Nanobody variants against a Streptomyces albus ester cyclase

A tyrosine on a helix of the target, an ester cyclase from Streptomyces albus, marked the site by hydrogen-bonding along the backbone of the starting nanobody's CDR3 loop. Nothing here was measured, and structures and outcomes alike were computed.

Target sequence: MNDRRFSDLDESVQDELTYNDKVLTRQEYADMIAADIKAVPDLRFDAHLLLTDDDIVACRLWFDCTPTGTLFGQTPTGRRISFGEHVFYRFRAGRIAQVWSLIDRDAVATQLTG

Starting binder: QVQLQESGGGLVQAGGSLRLSCAAAGRTRFIISIGWFRQAPGKEREFVGTMWLGNGRTYYADSVKGRFIISRDNAKNTVYLQMNSLKPEDTAVYYCAAKGLFPFLGGVENYWGQGTQVTVSS

The predicted pose of the binder on its target:
């Protein structure tokens, strides 16, 4: 079996991690991200700030998209929106062990509803 | 999309040195770390070392600490693994690996090169 180990090593996340202080399996976490990505096929993003210290990465991401599906609980309206995410990662053995993510959901809701 | 291409592998006598290169192309400005893993026949892939691109800090597995040095050339989007004082136990396929930012909820992606063989003879 070492052939199947390559697929395991494609994972960037521990078997279990904490996401905003909630324990998730790798699959649960991947499913959450996949759902959000489906809603925004034209997504562009940029890292406005990226800081690293030991096993911690902290960044501010800026997004620009026109949602075509539900995003963060908001129904699409055809409007183009921009918003930020602040995120801290803690890694263990090269894989994500903890994530604290804060997305500006109020900005999303305001821009979609006008 | 990030593409990684390793080079520099080969056959070397114990005690010798070898330098591996990993050239990155594509959406490289979102890469947060580039590092090296290796896999010997019949063994699981193991961590060798990594560099955090934000501050250039490096981390190494105990088995290579003091012998292997990771460095970079930002002008060429290239990370190097300088392997000194090589031992037969260092024989493996060496893989370059990058972690890149992925949108939402703190996601990251791993990207892997195809690997380059390093053989250390005694």
């Amino acid at each position: 079996m070492n052939d199947r180990r390559f697929s395991d090593l494609d994972e960037s996340v521990q078997d279990e991690l904490t996401y905003n202080d909630k324990v998730l399996t790798r699959q649960e976490y991947a499913d959450m991200i996949a759902a959000d990505i489906k809603a925004v096929p034209d997504l562009r993003f940029d890292a406005h700030l990226l800081l690293t210290d030991d096993d911690i990465v902290a960044c501010r991401l800026w997004f620009d998209c026109t949602p075509t599906g539900t995003l963060f609980g908001q129904t699409p309206t055809g409007r183009r929106i921009s918003f930020g995410e602040h995120v801290f990662y803690r890694f263990r053995a090269g894989r994500i062990a903890q994530v604290w993510s804060l997305i500006d959901r109020d900005a999303v809701a305001t821009q979609l509803t006008g | 999309q990030v593409q990684l291409q390793e080079s520099g592998g080969g056959l070397v006598q114990a005690g010798g040195s070898l330098r591996l290169s990993c050239a990155a192309a594509g959406r490289t400005r979102f890469i947060i770390s580039i590092g090296w893993f290796r896999q010997a026949p019949g063994k699981e892939r193991e961590f060798v070392g990594t560099m955090w691109l934000g501050n250039g800090r490096t981390y190494y597995a105990d088995s290579v600490k003091g012998r292997f040095i990771i460095s970079r050339d930002n002008a060429k989007n290239t990370v190097y693994l300088q392997m000194n004082s090589l031992k037969p136990e260092d024989t493996a396929v060496y893989y370059c690996a990058a972690k890149g930012l992925f949108p939402f909820l703190g996601g990251v992606e791993n990207y892997w090169g195809q690997g380059t063989q390093v053989t250390v003879s005694s």

Numbering ran sequentially along each chain, without an antibody scheme. That tyrosine was target Tyr29, and target Glu85 helped it hold the loop. The binder's CDR3 side chains lay among target Ile33, Ile37, Leu43 and Phe63, while CDR1 and CDR2 covered the strands and loop carrying target Phe45, Leu50, Asp54 and Phe91. Each variant was built on the running best, initially the starting binder.

R29K changed a CDR1 arginine that formed a salt bridge with target Asp46. The prediction placed it level with the running best, and it was not kept. Lysine made the same bridge, which probably explained the tie.

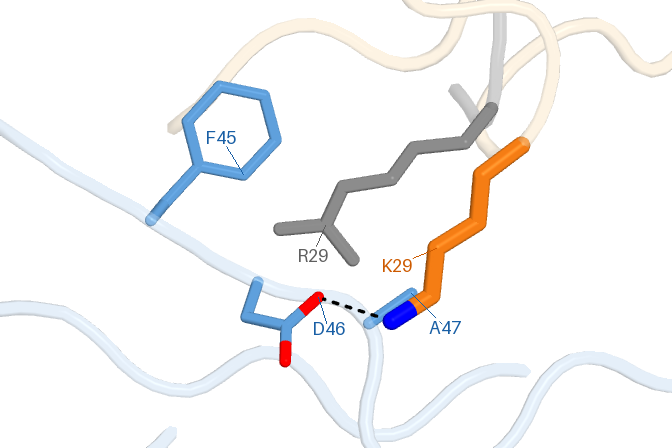
R29K beside target Phe45, Asp46 and Ala47, with the old side chain gray, the new one orange and target residues blue. Each close-up shows one of several predicted models, with close polar atoms joined by dashes; the text goes by what most predictions agree on, which may be fewer bonds.

F104L changed a CDR3 phenylalanine that sat in a largely hydrophobic pocket of target Asp36, Ile37, Val40, Leu43, Phe63, Leu71, Phe72 and Phe83. The change was expected to raise affinity and was carried forward. Leucine gave up target Val40, Leu71 and Phe72 but kept the rest. Those contacts did not explain the gain, though a smaller, more flexible side chain may have fitted with less strain.

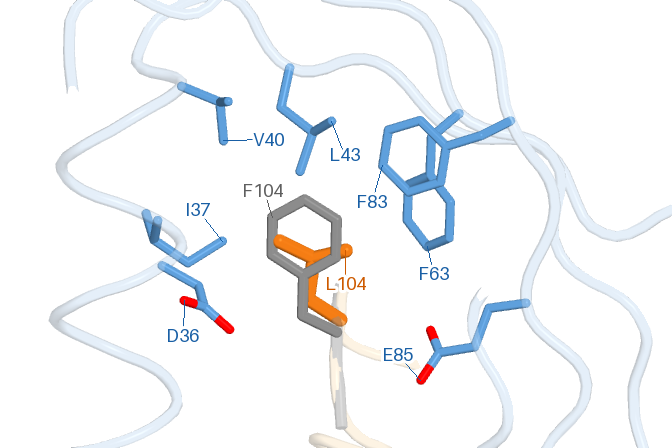
F104L among target Asp36, Ile37, Leu43, Phe63 and Phe83.

R29N/R57N/L104I/G106K changed the arginines paired with target Asp46 and Asp54, the pocket leucine, and a CDR3 glycine whose backbone bonded to target Tyr29. The call was that predicted binding fell sharply, and the variant was dropped. Hydrogen bonds replaced the arginines' salt bridges, and binder Ile104 reached only target Leu43, although binder Lys106 gained a bridge to target Glu85. Poor pocket filling or a crowded loop may have been responsible, but no change was isolated.

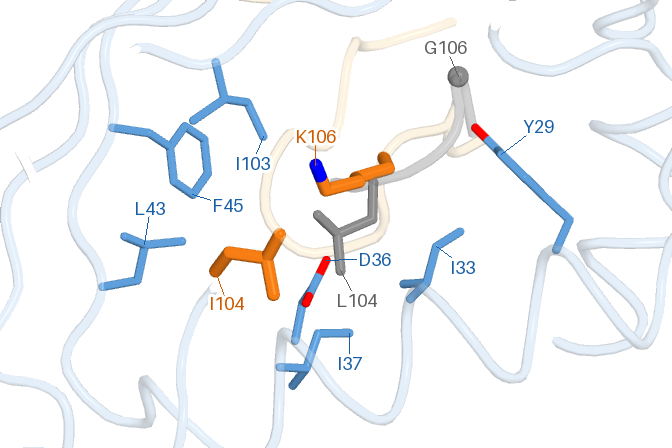
L104I and G106K near target Tyr29, Ile37 and Leu43, with the old binder laid onto the new pose.

N55L/L104R/L105F/G106P changed a CDR2 asparagine that grazed target Thr52, Asp53 and Asp54, the pocket leucine, a leucine against target Tyr19, Met32 and Ile33, and the same glycine. The computed outcome was a binder likely far looser than the running best, which stayed in place. No reliable pose emerged, so contacts could not be read. A buried charge and a proline-constrained backbone were both plausible causes.

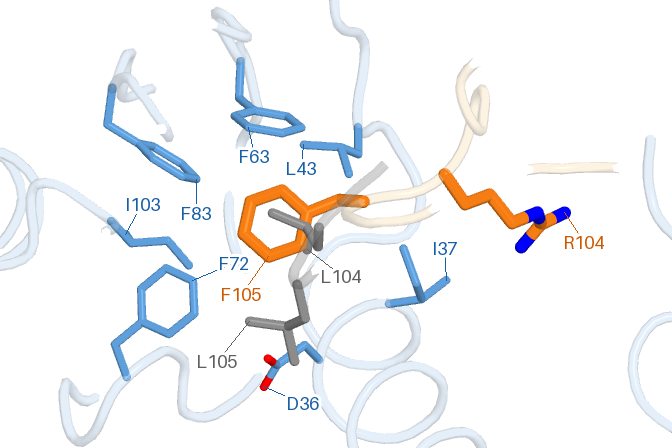
L105F and L104R near target Asp36, Phe63 and Phe72, with the variant laid onto the earlier design's pose.

I32L/S33A/R57H/V108L spanned the three CDRs. Binder Ile32 had rested on target Leu50, Val57 and Phe91, while the serine had no steady partner. The arginine had paired with target Asp54, and the valine had touched target Ser12, Tyr89 and Ile96. Once these changes were made, the modelled interaction was weakened, and none was kept. Target Phe91 lost binder residues 32 and 99 but gained binder Leu108, and the histidine offered target Asp54 a hydrogen bond in place of the salt bridge. Either the repacking or the lost charge could have mattered.

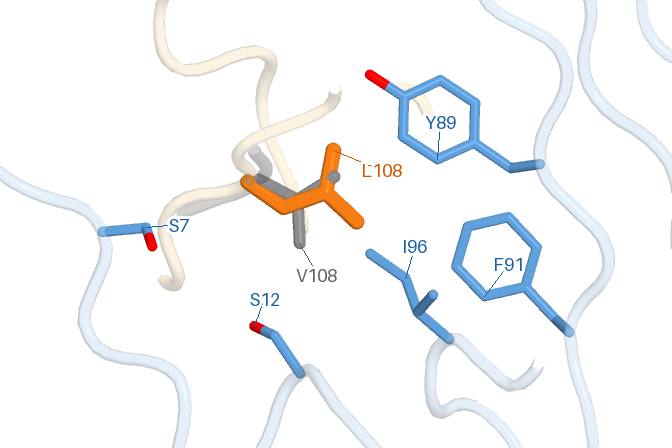
V108L beside target Ser12, Tyr89, Phe91 and Ile96.

L104V shortened the leucine that touched target Asp36, Ile37, Leu43, Phe63 and Phe83. Predicted binding fell below that of the running best, so leucine stayed. Valine reached only target Asp36 and Ile37, and neighbouring binder Leu105 lost its backbone bond to target Tyr29. The pocket seemed to favor an intermediate size, with valine too short to reach its aromatic wall.

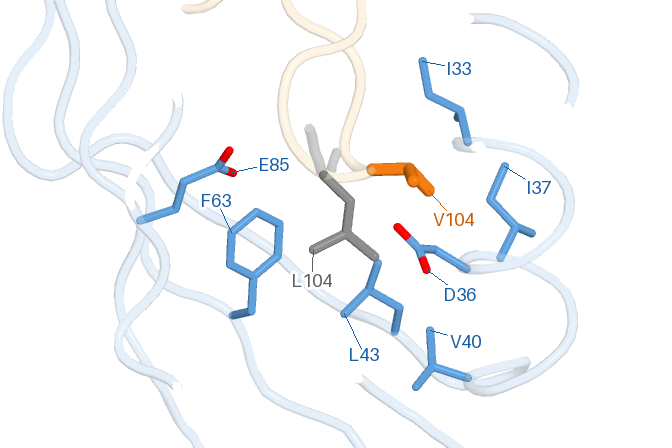
L104V among target Asp36, Ile37, Leu43 and Phe63.

N55Y/L101Y/G107N/V108L changed the lightly engaged CDR2 asparagine, a leucine on target Phe45, Cys59 and Tyr89, a glycine bonded to target Tyr29, and the valine beside target Ile96. Together they were expected to lower affinity greatly and were discarded. The binder could not be placed with confidence. Every change added bulk, so crowding was possible, but no single culprit could be named.

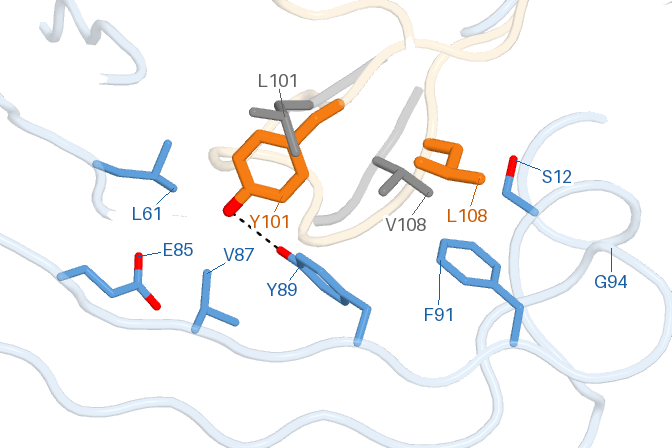
L101Y and V108L near target Leu61, Val87, Tyr89 and Phe91.

W52L changed a CDR2 tryptophan lying on target Thr52 and Phe91. Here the call was a large rise in predicted binding, and the variant became the running best. Leucine kept both partners and added target Asp55. Binder Thr50 and Tyr59 now met target Gly94, and binder Asn55 bonded to the backbone of target Asp54. A compact hydrophobic side chain apparently let the surrounding loop settle closer.

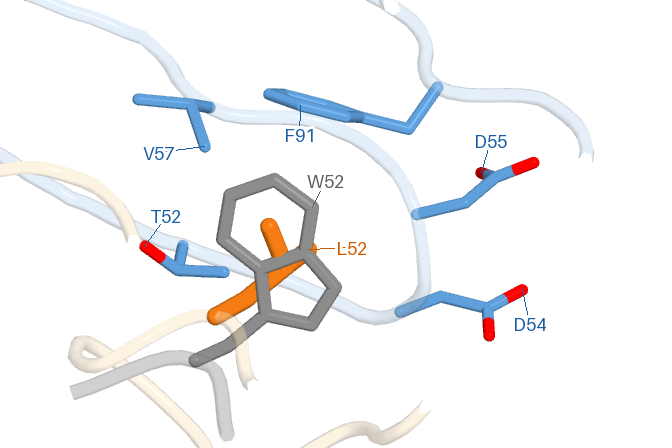
W52L beside target Thr52, Asp55, Val57 and Phe91.

I32L, now alone, changed the CDR1 isoleucine on target Leu50, Val57 and Phe91. The computed outcome was a binder likely on par with the running best, and isoleucine stayed. Leucine held target Leu50 and traded the others for target Tyr89, seemingly an even exchange of hydrophobic surface.

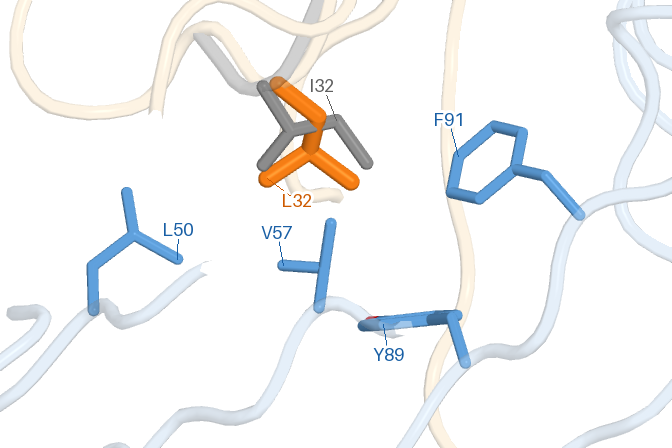
I32L among target Leu50, Val57, Tyr89 and Phe91.

L52H changed the leucine against target Thr52, Asp55 and Phe91. With histidine there, the modelled interaction was severely undermined, and leucine was retained. Histidine touched only target Phe91, and binder Thr50 came away from target Gly94. Like tryptophan, this flat, rigid ring probably fitted less well than leucine, and its polarity may have added a cost.

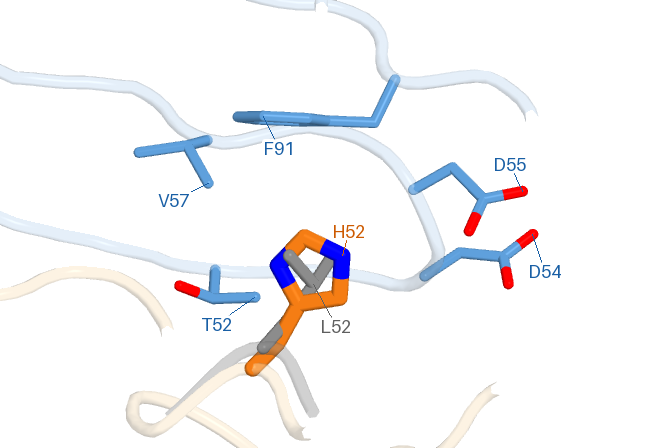
L52H beside target Thr52, Asp55 and Phe91.

R57K changed the CDR2 arginine that lay along target Asp54 and Asp55 and formed a salt bridge with the former. The prediction put it level with the running best, which was left unchanged. Lysine reproduced those contacts, suggesting that either positive side chain suited this acidic loop.

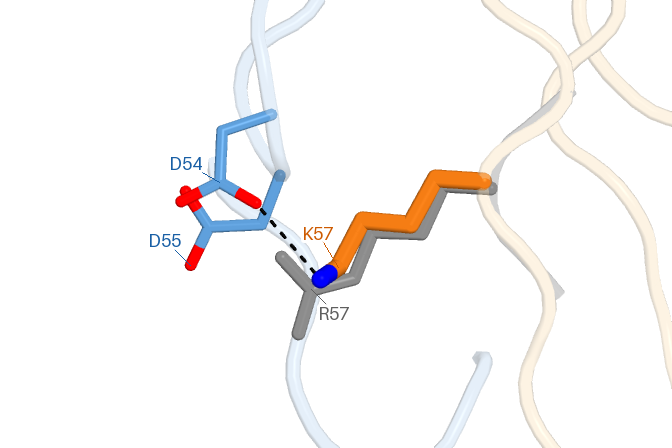
R57K beside target Asp54 and Asp55.

R29N by itself removed the charge paired with target Asp46. It was expected to leave affinity about intact and was not adopted. Asparagine hydrogen-bonded to the same aspartate. Taken with the lysine result, this suggested that a polar partner sufficed there.

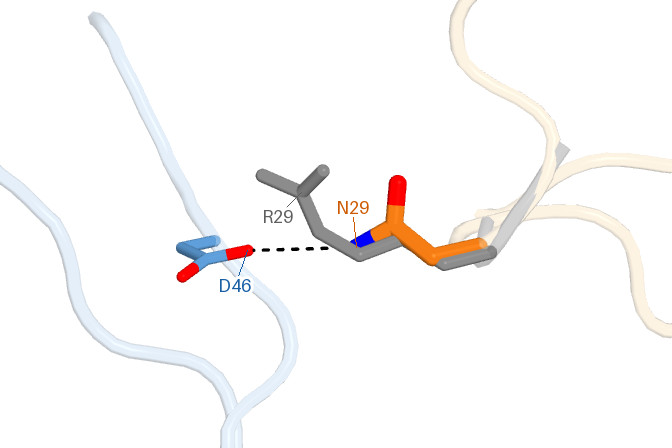
R29N beside target Asp46.

G106W changed the glycine whose backbone by then bonded to target Tyr29, Glu85 and Tyr89. The call for predicted binding was steeply down, and glycine stayed. Tryptophan lay against target Ile33, Asp36, Ile37, Val40 and Leu43, but the backbone bonds vanished, and binder Pro103 and Leu105 lost contacts with the target helix. The ring probably competed with its own neighbours for space.

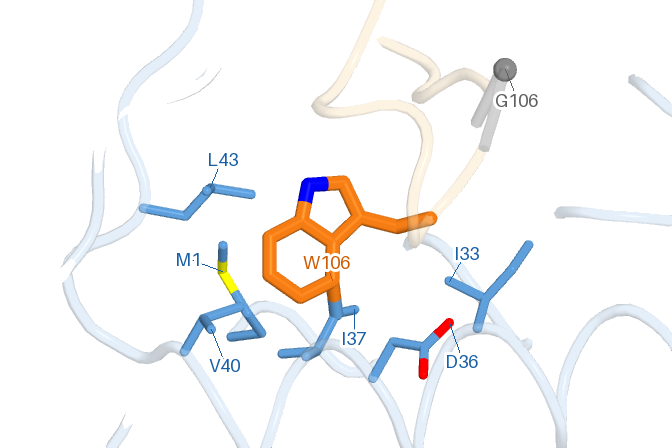
G106W near target Ile33, Asp36, Ile37 and Leu43, with the old binder laid onto the new pose.

I32E put a carboxylate where isoleucine had touched target Leu50, Val57 and Phe91. The binder came out of the prediction likely far looser than the running best and was set aside. There was no trustworthy pose to inspect. Since leucine had been tolerated, the likely cost was burying a charge against a hydrophobic patch.

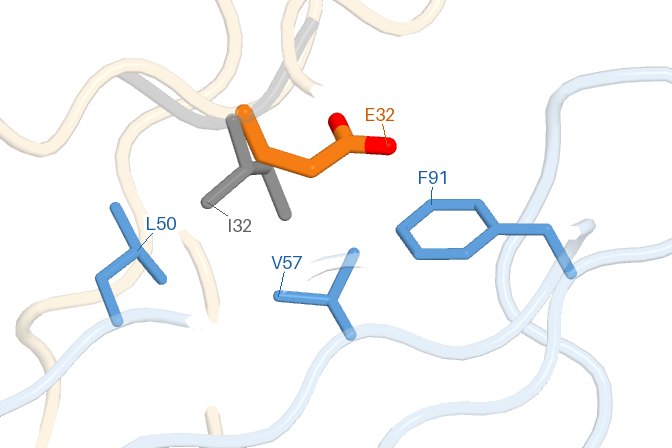
I32E beside target Leu50, Val57 and Phe91.

G106V placed a branched side chain on the glycine bonded to target Tyr29, Glu85 and Tyr89. Once it was made, the modelled interaction was greatly weakened, and it was not carried forward. Of those bonds, only the one to target Tyr29 survived, and binder Gly107 swapped target Tyr29 for Tyr89. Both valine and tryptophan had now cost heavily, suggesting that this turn needed glycine's small size or backbone freedom.

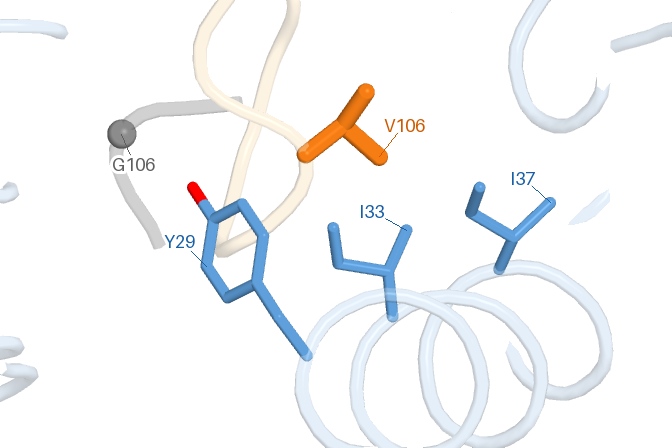
G106V near target Tyr29, Ile33 and Ile37, with the old binder laid onto the new pose.

I32L/L105F/G107F/N110T changed the isoleucine on target Leu50, Val57 and Phe91, the leucine on target Tyr19, Met32 and Ile33, a glycine bonded to target Tyr29, and an asparagine bonded to target Asp8 and Ser12. The set was expected to raise affinity and became the running best. Binder Phe105 added target Asp36, Phe72 and Ile103, while binder Phe107 lay on target Tyr29, Ala30 and Ile33, and both kept their backbone bonds. Binder Leu32 exchanged target Phe91 for Tyr89, the threonine made only glancing contact, and binder Lys99 gained a salt bridge with target Asp10. As I32L alone had been neutral, the added aromatic packing was a plausible source of the gain, though neither ring was tested separately.

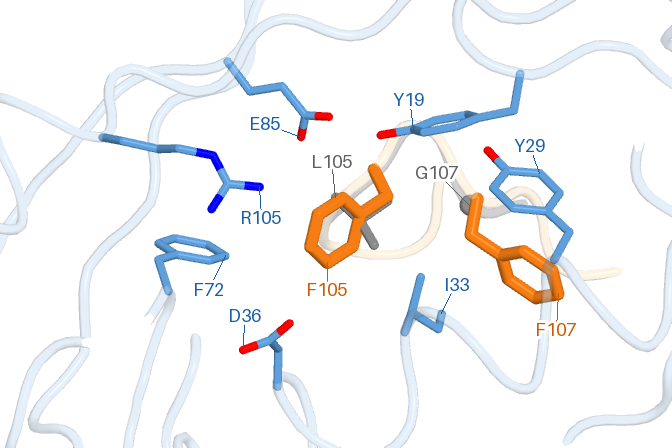
L105F and G107F among target Tyr19, Tyr29, Ile33, Phe72 and Glu85.

E109Y changed a CDR3 glutamate that had no lasting contact with the target. The prediction placed it far below the running best, and glutamate stayed. Tyrosine met target Glu11, but the pose shifted. Binder Phe30 left target Phe45, and binder Leu32 left target Leu50 and Tyr89. The new contact may have drawn the binder out of position, or the glutamate may have supported the loop's shape.

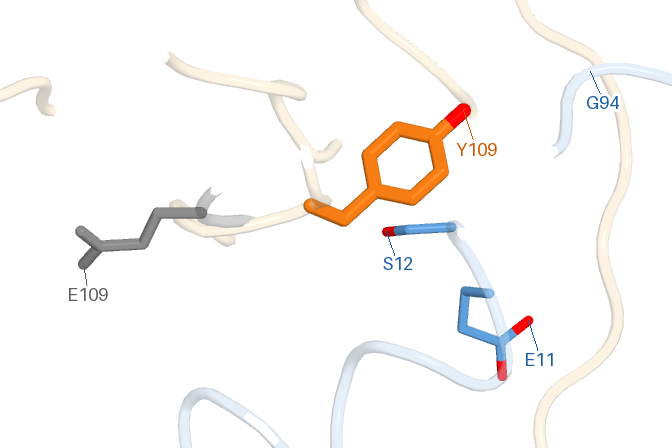
E109Y near target Glu11, Ser12 and Gly94, with the old binder laid onto the new pose.

The overall best design carried I32L/W52L/F104L/L105F/G107F/N110T. It was predicted to bind far better than the start, and its interface was modelled with confidence.

Final binder: QVQLQESGGGLVQAGGSLRLSCAAAGRTRFILSIGWFRQAPGKEREFVGTMLLGNGRTYYADSVKGRFIISRDNAKNTVYLQMNSLKPEDTAVYYCAAKGLFPLFGFVETYWGQGTQVTVSS

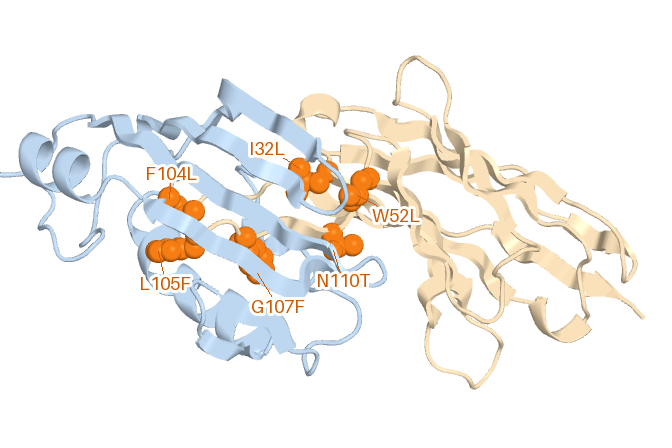
The whole final complex, with the target pale blue, the binder pale orange and side chains that differ from the start as orange spheres.

The predictions favored a binder whose CDR3 filled the hydrophobic pocket while keeping its backbone bonded to target Tyr29, Glu85 and Tyr89. That meant glycine at binder position 106 and leucine at 104, in preference to phenylalanine or valine. Phenylalanines at binder positions 105 and 107 were favored as part of a combined change. Over the target's strands, the predictions preferred leucine at binder position 52 and accepted isoleucine or leucine at 32. The acidic edge was more forgiving, with arginine or lysine serving at binder position 57 opposite target Asp54, and either of those or asparagine at binder position 29 opposite target Asp46.

In the binder, the predictions argued against added bulk at 106, a short side chain at 104, tryptophan or histidine at 52, a negative charge at 32, and tyrosine in place of the seemingly idle glutamate at 109. They tended to reward new packing when it left the backbone bonds and the overall pose intact.